The site on this DUF4426 domain-containing protein from Pasteurellaceae posed a problem of mixed chemistry. Its strands set leucine, valine and tyrosine among glutamines, aspartates and lysine, so a binder had to cover nonpolar surface while accommodating polar groups close by. Structures and outcomes alike were computed rather than measured, making every statement about binding a prediction from a modelled interface.

Target sequence: MKKLIPIAFLAFSSLVSANSEEQIKLAIQEQKPMAVIRVFDTSVKPYKVIEGNKLSRSKPRQVCLHVLNVPVQEQNLFAQYVRAPGPIEVNVPNAKVQMEDNKKNFLIVFDMMKTEIRDNTPTQCWTFGKQDPIGTYKLDAQFNDIVFKNIEFKLLK

Starting minibinder, 91 residues: MTDEEEFEELLARVKNPKKREIFRAIREIARARGMSEEEIRERMRPAVEADLAGEGPFVYLFFARLSSQAMDFLEALRRKFPMEDLFGDDQ

The two are predicted to dock like this:
Amino acid sequence: MKKLIPIAFLAFSSLVSANSEEQIKLAIQEQKPMAVIRVFDTSVKPYKVIEGNKLSRSKPRQVCLHVLNVPVQEQNLFAQYVRAPGPIEVNVPNAKVQMEDNKKNFLIVFDMMKTEIRDNTPTQCWTFGKQDPIGTYKLDAQFNDIVFKNIEFKLLK
Amino acid sequence: MTDEEEFEELLARVKNPKKREIFRAIREIARARGMSEEEIRERMRPAVEADLAGEGPFVYLFFARLSSQAMDFLEALRRKFPMEDLFGDDQ
């Protein structure tokens, strides 16, 4: 099942406004680099996938960014530039963080060892509380030399 | 072709003059840290392709393999450019 899409590396610009489980399955089958969003209900074990890219800040939820179909090296760089809908406090103890003066936009940079990457799928998850601003979060990401644009999720009441 | 001429040929593909200034600053930072001109070109080429594709804010991350190196590059660049110039969309 190897199709060579003469790329265009158009795939580096992923559209993630609504990552259905069907879209994720297709991405895996096509073996092209993609960044996808999943939302989980964390009130049950194992965590249950909630369809789409929207989560309530008042329910037990997390949102995860998954990077699919990328080469994983022994040591990897994973970066995210986040544009929040309002001022936000960021606590990511395993990352280096640079907040912009507006307190809404920030860069997060991780070192990721291959042993920390499950199923060759670099992943970063977020949880939110009542102090976090409601609205659309826009992300660009980079895993090693591969850039992913136009990643979104929406935080609801 | 000299190293300078090869760098400027690659850089000529970058449309935004402010982005070109940022790329020149990245090269100088990389040279000051002991990176060879060949390695600079190897890293610059994919960074320029990303810029041409409109995938902008991460160009200096192409020059880092560790998060500490990435933040050191950012610190050096922030002395010359505001964060808005480093991370802004190509308008």

The binder met the site with helices 4, 5 and 6 and nearby loops. Each substitution was made on the working design, meaning the best one so far, and compared with it.

Next to the starting design, the S67->N variant was predicted to bind far worse. In binder helix 5, S67 had hydrogen-bonded to target K96 and D111, rested against V109 and made a backbone hydrogen bond to D111. The variant could not be placed reliably on the target. Asparagine is also polar, so its extra bulk was the likelier problem.

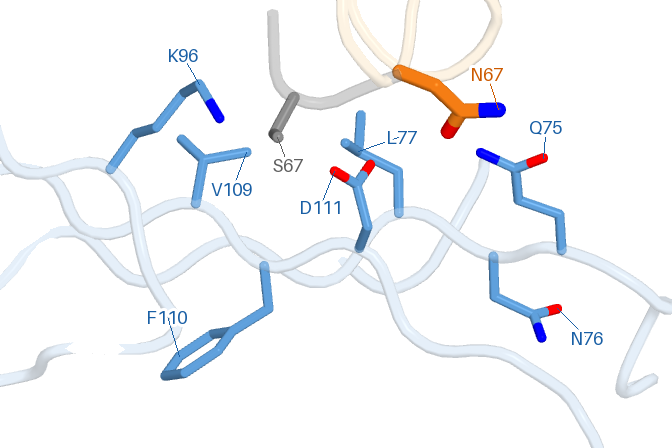
S67->N laid onto the earlier pose near target K96, V109 and D111, with the old side chain gray, the new one orange and target residues blue. Here and below, any dashes link polar atoms that lie close in one sampled model; the text follows the consensus of the predictions, so the two can differ.

Modelling placed F87->A below the working design. The F87 ring, in binder helix 6, had lain against target Y81 and L107, and with alanine no dependable binding mode emerged. A methyl group probably could not cover that nonpolar patch.

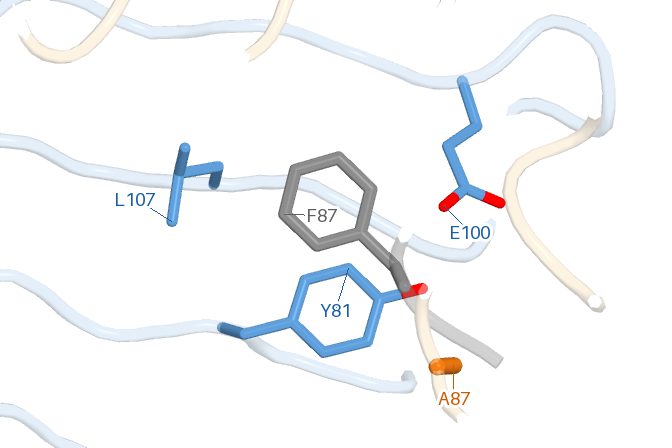
F87->A beside target Y81, E100 and L107.

The predicted grip of the F58->Y variant loosened. F58, in binder helix 4, had nestled among target A79, Q80, Y81, L107, D140, A141 and Q142. The variant's placement was uncertain, but tyrosine adds only a hydroxyl, which may have lacked room or a hydrogen-bonding partner there.

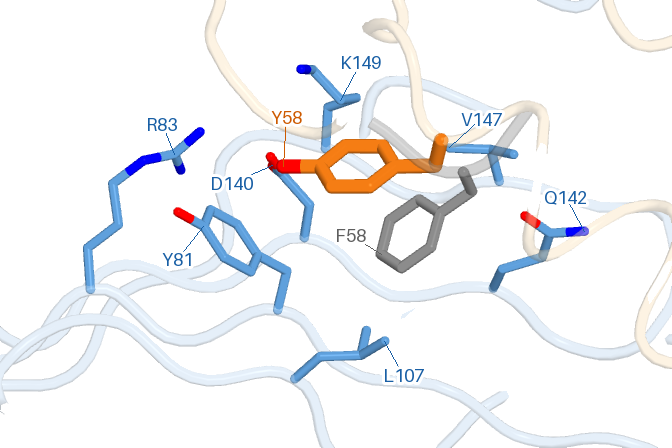
F58->Y laid onto the earlier pose among target Y81, L107, D140 and Q142.

The computed binding call for F87->I was a large loss. Where the binder's ring had met target Y81 and L107, isoleucine yielded no trustworthy arrangement. It is nonpolar too, which suggested that greasiness alone could not replace a flat aromatic face.

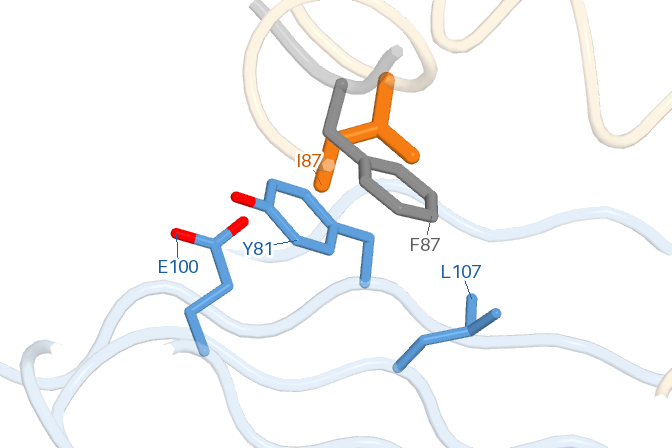
F87->I laid onto the earlier pose near target Y81, E100 and L107.

Compared with the working design, the R65->T variant was expected to bind far worse. R65, in the binder loop before helix 5, had only grazed target Q75, L77 and D111, and the variant had no well-defined position on the target. Such faint contacts did not explain the loss. Threonine branches next to the backbone and may have distorted the loop.

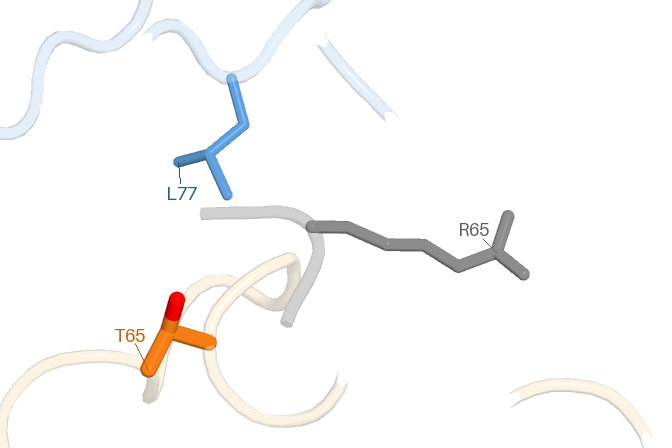
R65->T laid onto the earlier pose beside target L77.

The prediction for M83->K fell far below the working design. M83, in binder helix 6, had leaned on target Q98 and E100. Lysine might in principle have paired with that glutamate, but no convincing complex resulted. The spot seemed to suit an uncharged chain, which is less costly to shield from water.

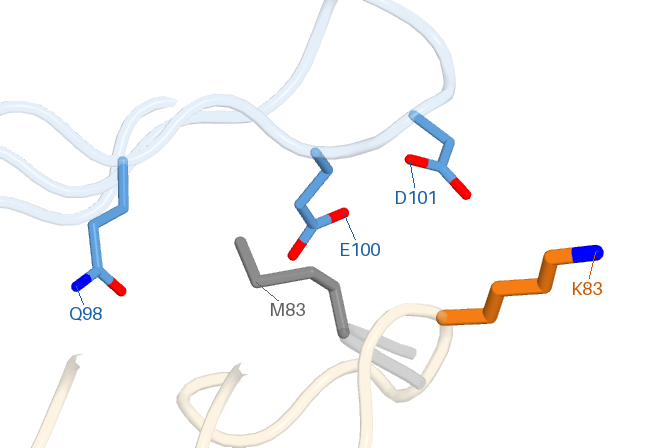
M83->K near target Q98, E100 and D101.

With F87->L, the modelled grip loosened sharply. No reliable fit replaced the one in which the binder's ring had covered target Y81 and L107. Alanine, isoleucine and leucine had now all fallen short, pointing to a need for phenylalanine's reach or flatness. The starting sequence remained the working design.

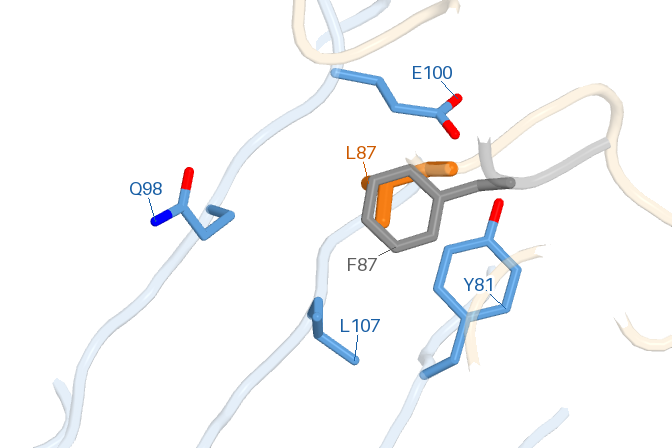
F87->L beside target Y81, Q98, E100 and L107.

For S67->A, the computed call was a gain. Alanine gave up the serine's side-chain hydrogen bonds to target K96 and D111 but kept the packing against V109 and the backbone bond to D111. Elsewhere, binder E55 left target K149, and binder D89 lost its salt bridge to target R83. Taken with the asparagine result, this suggested that small size mattered more here than polarity, and alanine's preference for helices may have helped. The substitution was carried forward.

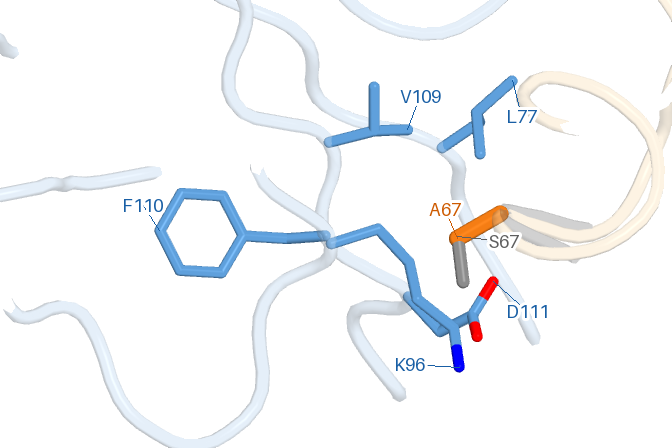
S67->A among target K96, V109, F110 and D111.

Next to this new working design, the M71->L variant was predicted to bind worse. M71, in binder helix 5, had spanned target K96, Q98 and V109, whereas leucine reached only K96 and V109. Target Q98 also lost its hydrogen bond from binder R78 and its contact with binder M83. The longer, more flexible methionine probably helped seat this whole region, and it was retained.

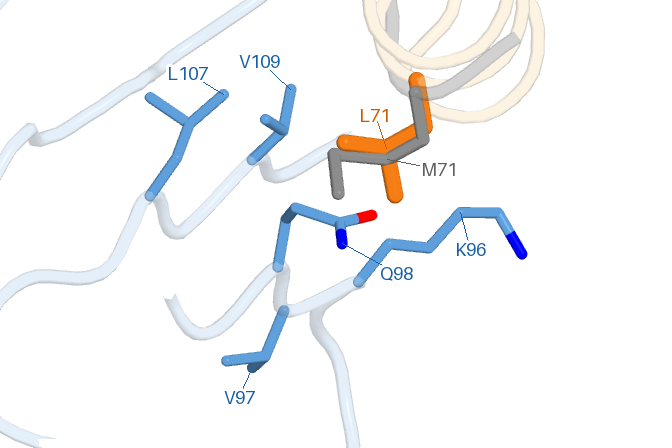
M71->L near target K96, Q98 and V109, with the old binder laid onto the new pose.

Modelling put L66->T above the working design. Old and new side chains alike, in the binder loop before helix 5, only brushed target Q75, L77 and D111. Binder F62 gained contact with target Q142, while binder L61 lost contact with target L77. These shifts did not clearly explain the gain, though a small polar residue may have suited a loop position with little target surface to cover. Threonine joined the working design.

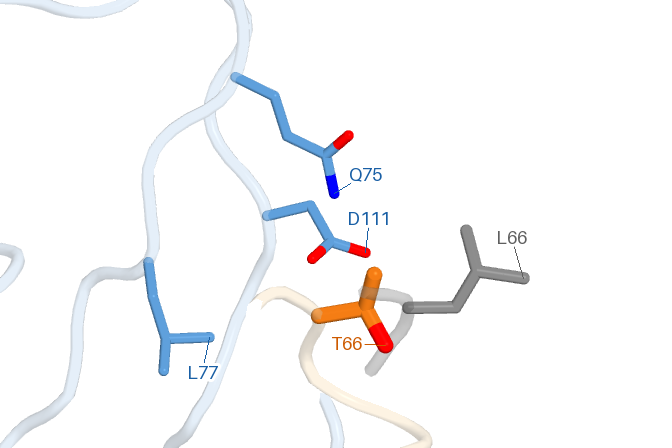
L66->T beside target Q75, L77 and D111.

The predicted grip of the E55->L variant tightened. In the binder loop before helix 4, glutamate had lain by target V147 and K149, and leucine packed against both and added D140. Binder A53 gained a backbone hydrogen bond to target K149, and binder P57 and F58 met target Y81 and V147, respectively. In exchange, binder F62, M71 and M83 lost their respective contacts with target V147, V109 and E100. Replacing a negative charge near an aspartate with nonpolar surface plausibly let the loop settle closer. This substitution was also kept.

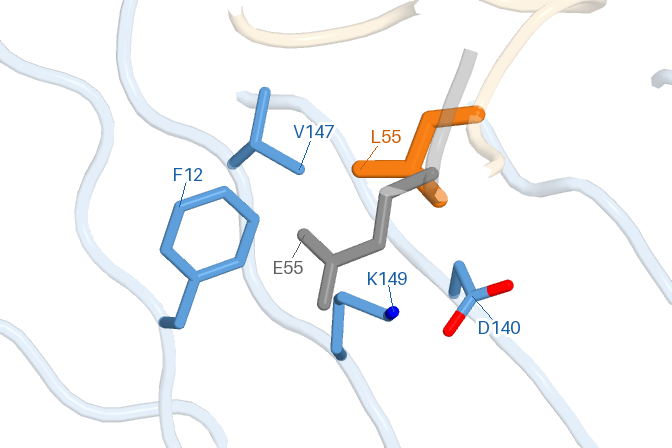
E55->L near target D140, V147 and K149, with the old binder laid onto the new pose.

The binding call for L55->A was a predicted loss. Of the leucine's target partners, D140, V147 and K149, alanine kept only V147. The backbone bond to target K149 moved from binder A53 to G54, and binder F58 and L61 came away from target L107 and V109, respectively. Binder F62 regained target V147 and binder D89 regained target R83, evidently without making up the difference. Leucine stayed, its benefit apparently depending on bulk and not merely on the absence of charge.

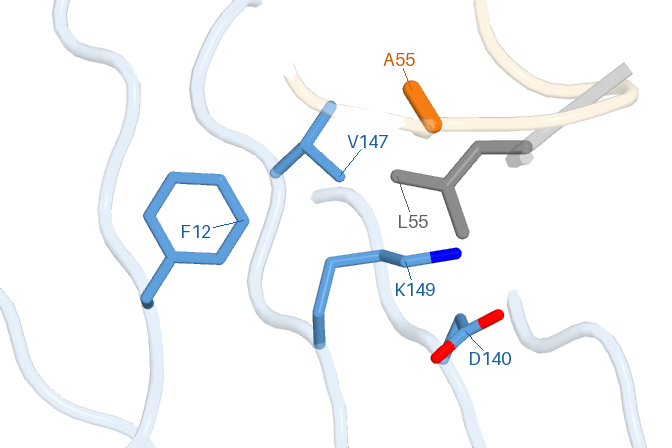
L55->A beside target F12, D140, V147 and K149.

Relative to the working design, the R65->H variant was computed to bind worse. By now binder R65 made a backbone hydrogen bond to target Q75, whereas histidine merely skimmed Q75, L77 and D111. Binder L55 lost target D140, binder F58 lost target L107, and the bond to target K149 again shifted from binder A53 to G54. The ring may have altered the loop enough to disturb packing farther along the interface.

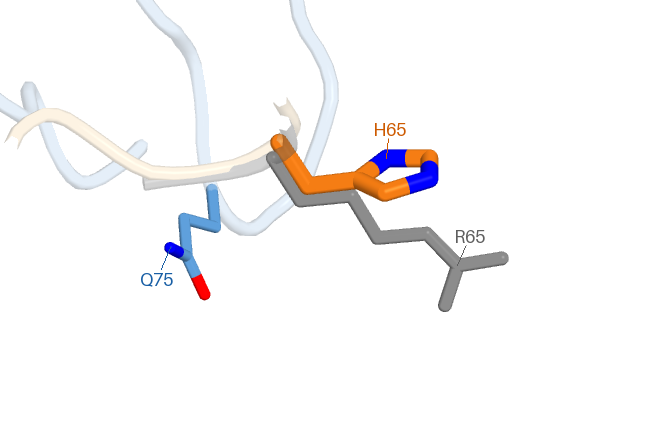
R65->H beside target Q75.

The calculation placed F58->V below the working design. The binder's ring had reached across target A79, Q80, Y81, L107, D140, A141, Q142 and V147, but valine touched only Q142 and V147. Binder F62 picked up target V147 as well. Valine appeared too small to fill the space, and together with the tyrosine result this implied a close match to phenylalanine.

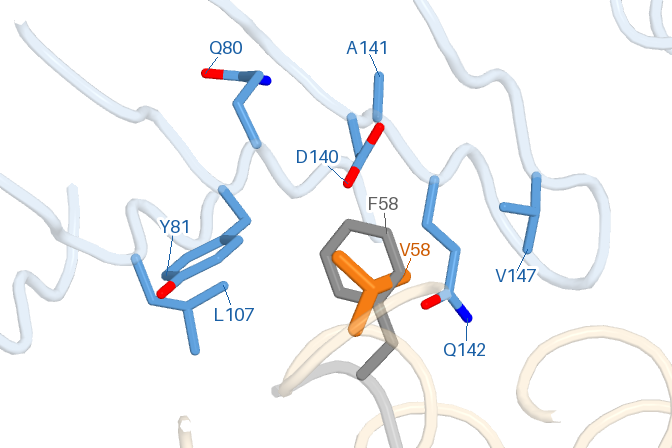
F58->V among target Y81, L107, D140, Q142 and V147.

The modelled grip of the P46->A variant neither tightened nor loosened appreciably. At this position in binder helix 3, neither residue made lasting contact with the target, which probably explained the tolerance. Binder Y60 gained contact with target L107, while binder R78 lost its hydrogen bond to target Q98. The working design kept proline.

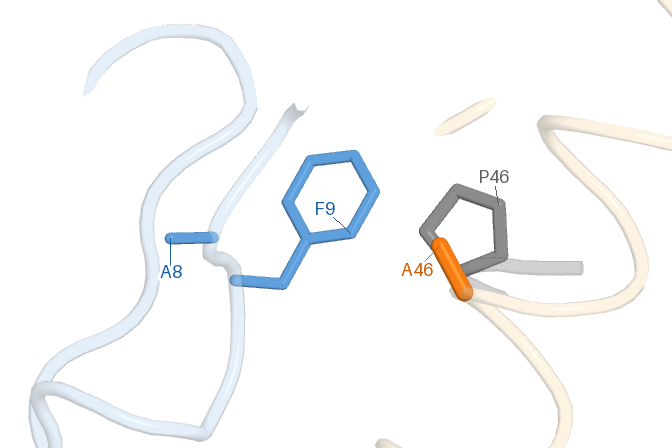
P46->A with target A8 and F9.

For R65->Q, the predicted call was essentially no change. Glutamine lost the binder's backbone bond to target Q75 and made only glancing contact with Q75, L77 and D111, so neither that bond nor the positive charge seemed essential. Like arginine, and unlike threonine or histidine, glutamine is slender and flexible near the backbone, which may have been what the loop needed. Arginine was retained.

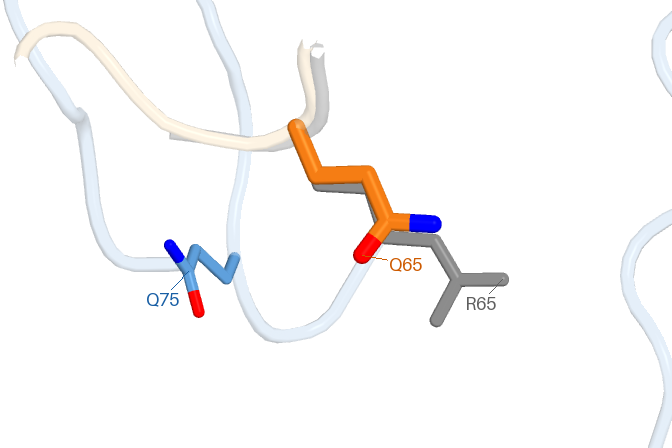
R65->Q beside target Q75.

The best design overall was E55->L/L66->T/S67->A. It was predicted to bind far better than the starting design, and its interface was modelled with confidence.

Final sequence: MTDEEEFEELLARVKNPKKREIFRAIREIARARGMSEEEIRERMRPAVEADLAGLGPFVYLFFARTASQAMDFLEALRRKFPMEDLFGDDQ

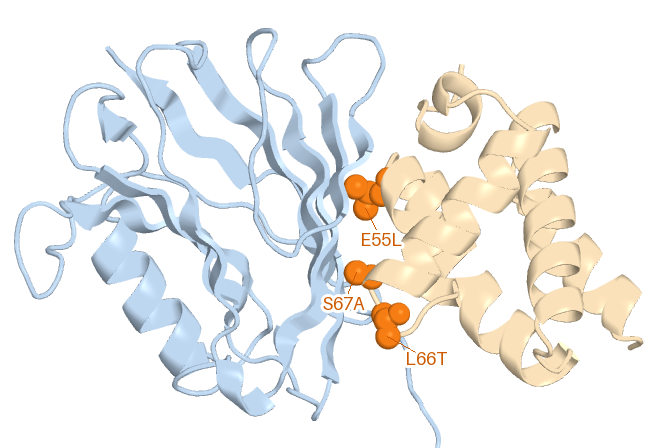
The whole final complex, with the target pale blue, the binder pale orange and the E55->L/L66->T/S67->A side chains as orange spheres.

For this target, the predictions favored a binder anchored by phenylalanines: F58 across the strand surface around target Y81, L107 and Q142, and F87 against target Y81, Q98, E100 and L107. Around these they favored a sizeable nonpolar residue such as leucine at binder position 55, facing target D140, V147 and K149, and a small alanine at binder position 67, against target V109 and F110 with its backbone bonded to D111. Methionine was preferred at binder positions 71 and 83, both meeting target Q98. The binder loop before helix 5 fared best with flexible arginine or glutamine at 65 and threonine at 66.

On the binder, the predictions argued against aliphatic replacements for either phenylalanine, a hydroxyl on the ring at 58, glutamate or alanine at 55, threonine or histidine at 65, asparagine at 67, leucine at 71 and lysine at 83. Despite the site's many polar groups, they generally favored well-fitted nonpolar side chains over added charges or side-chain hydrogen bonds.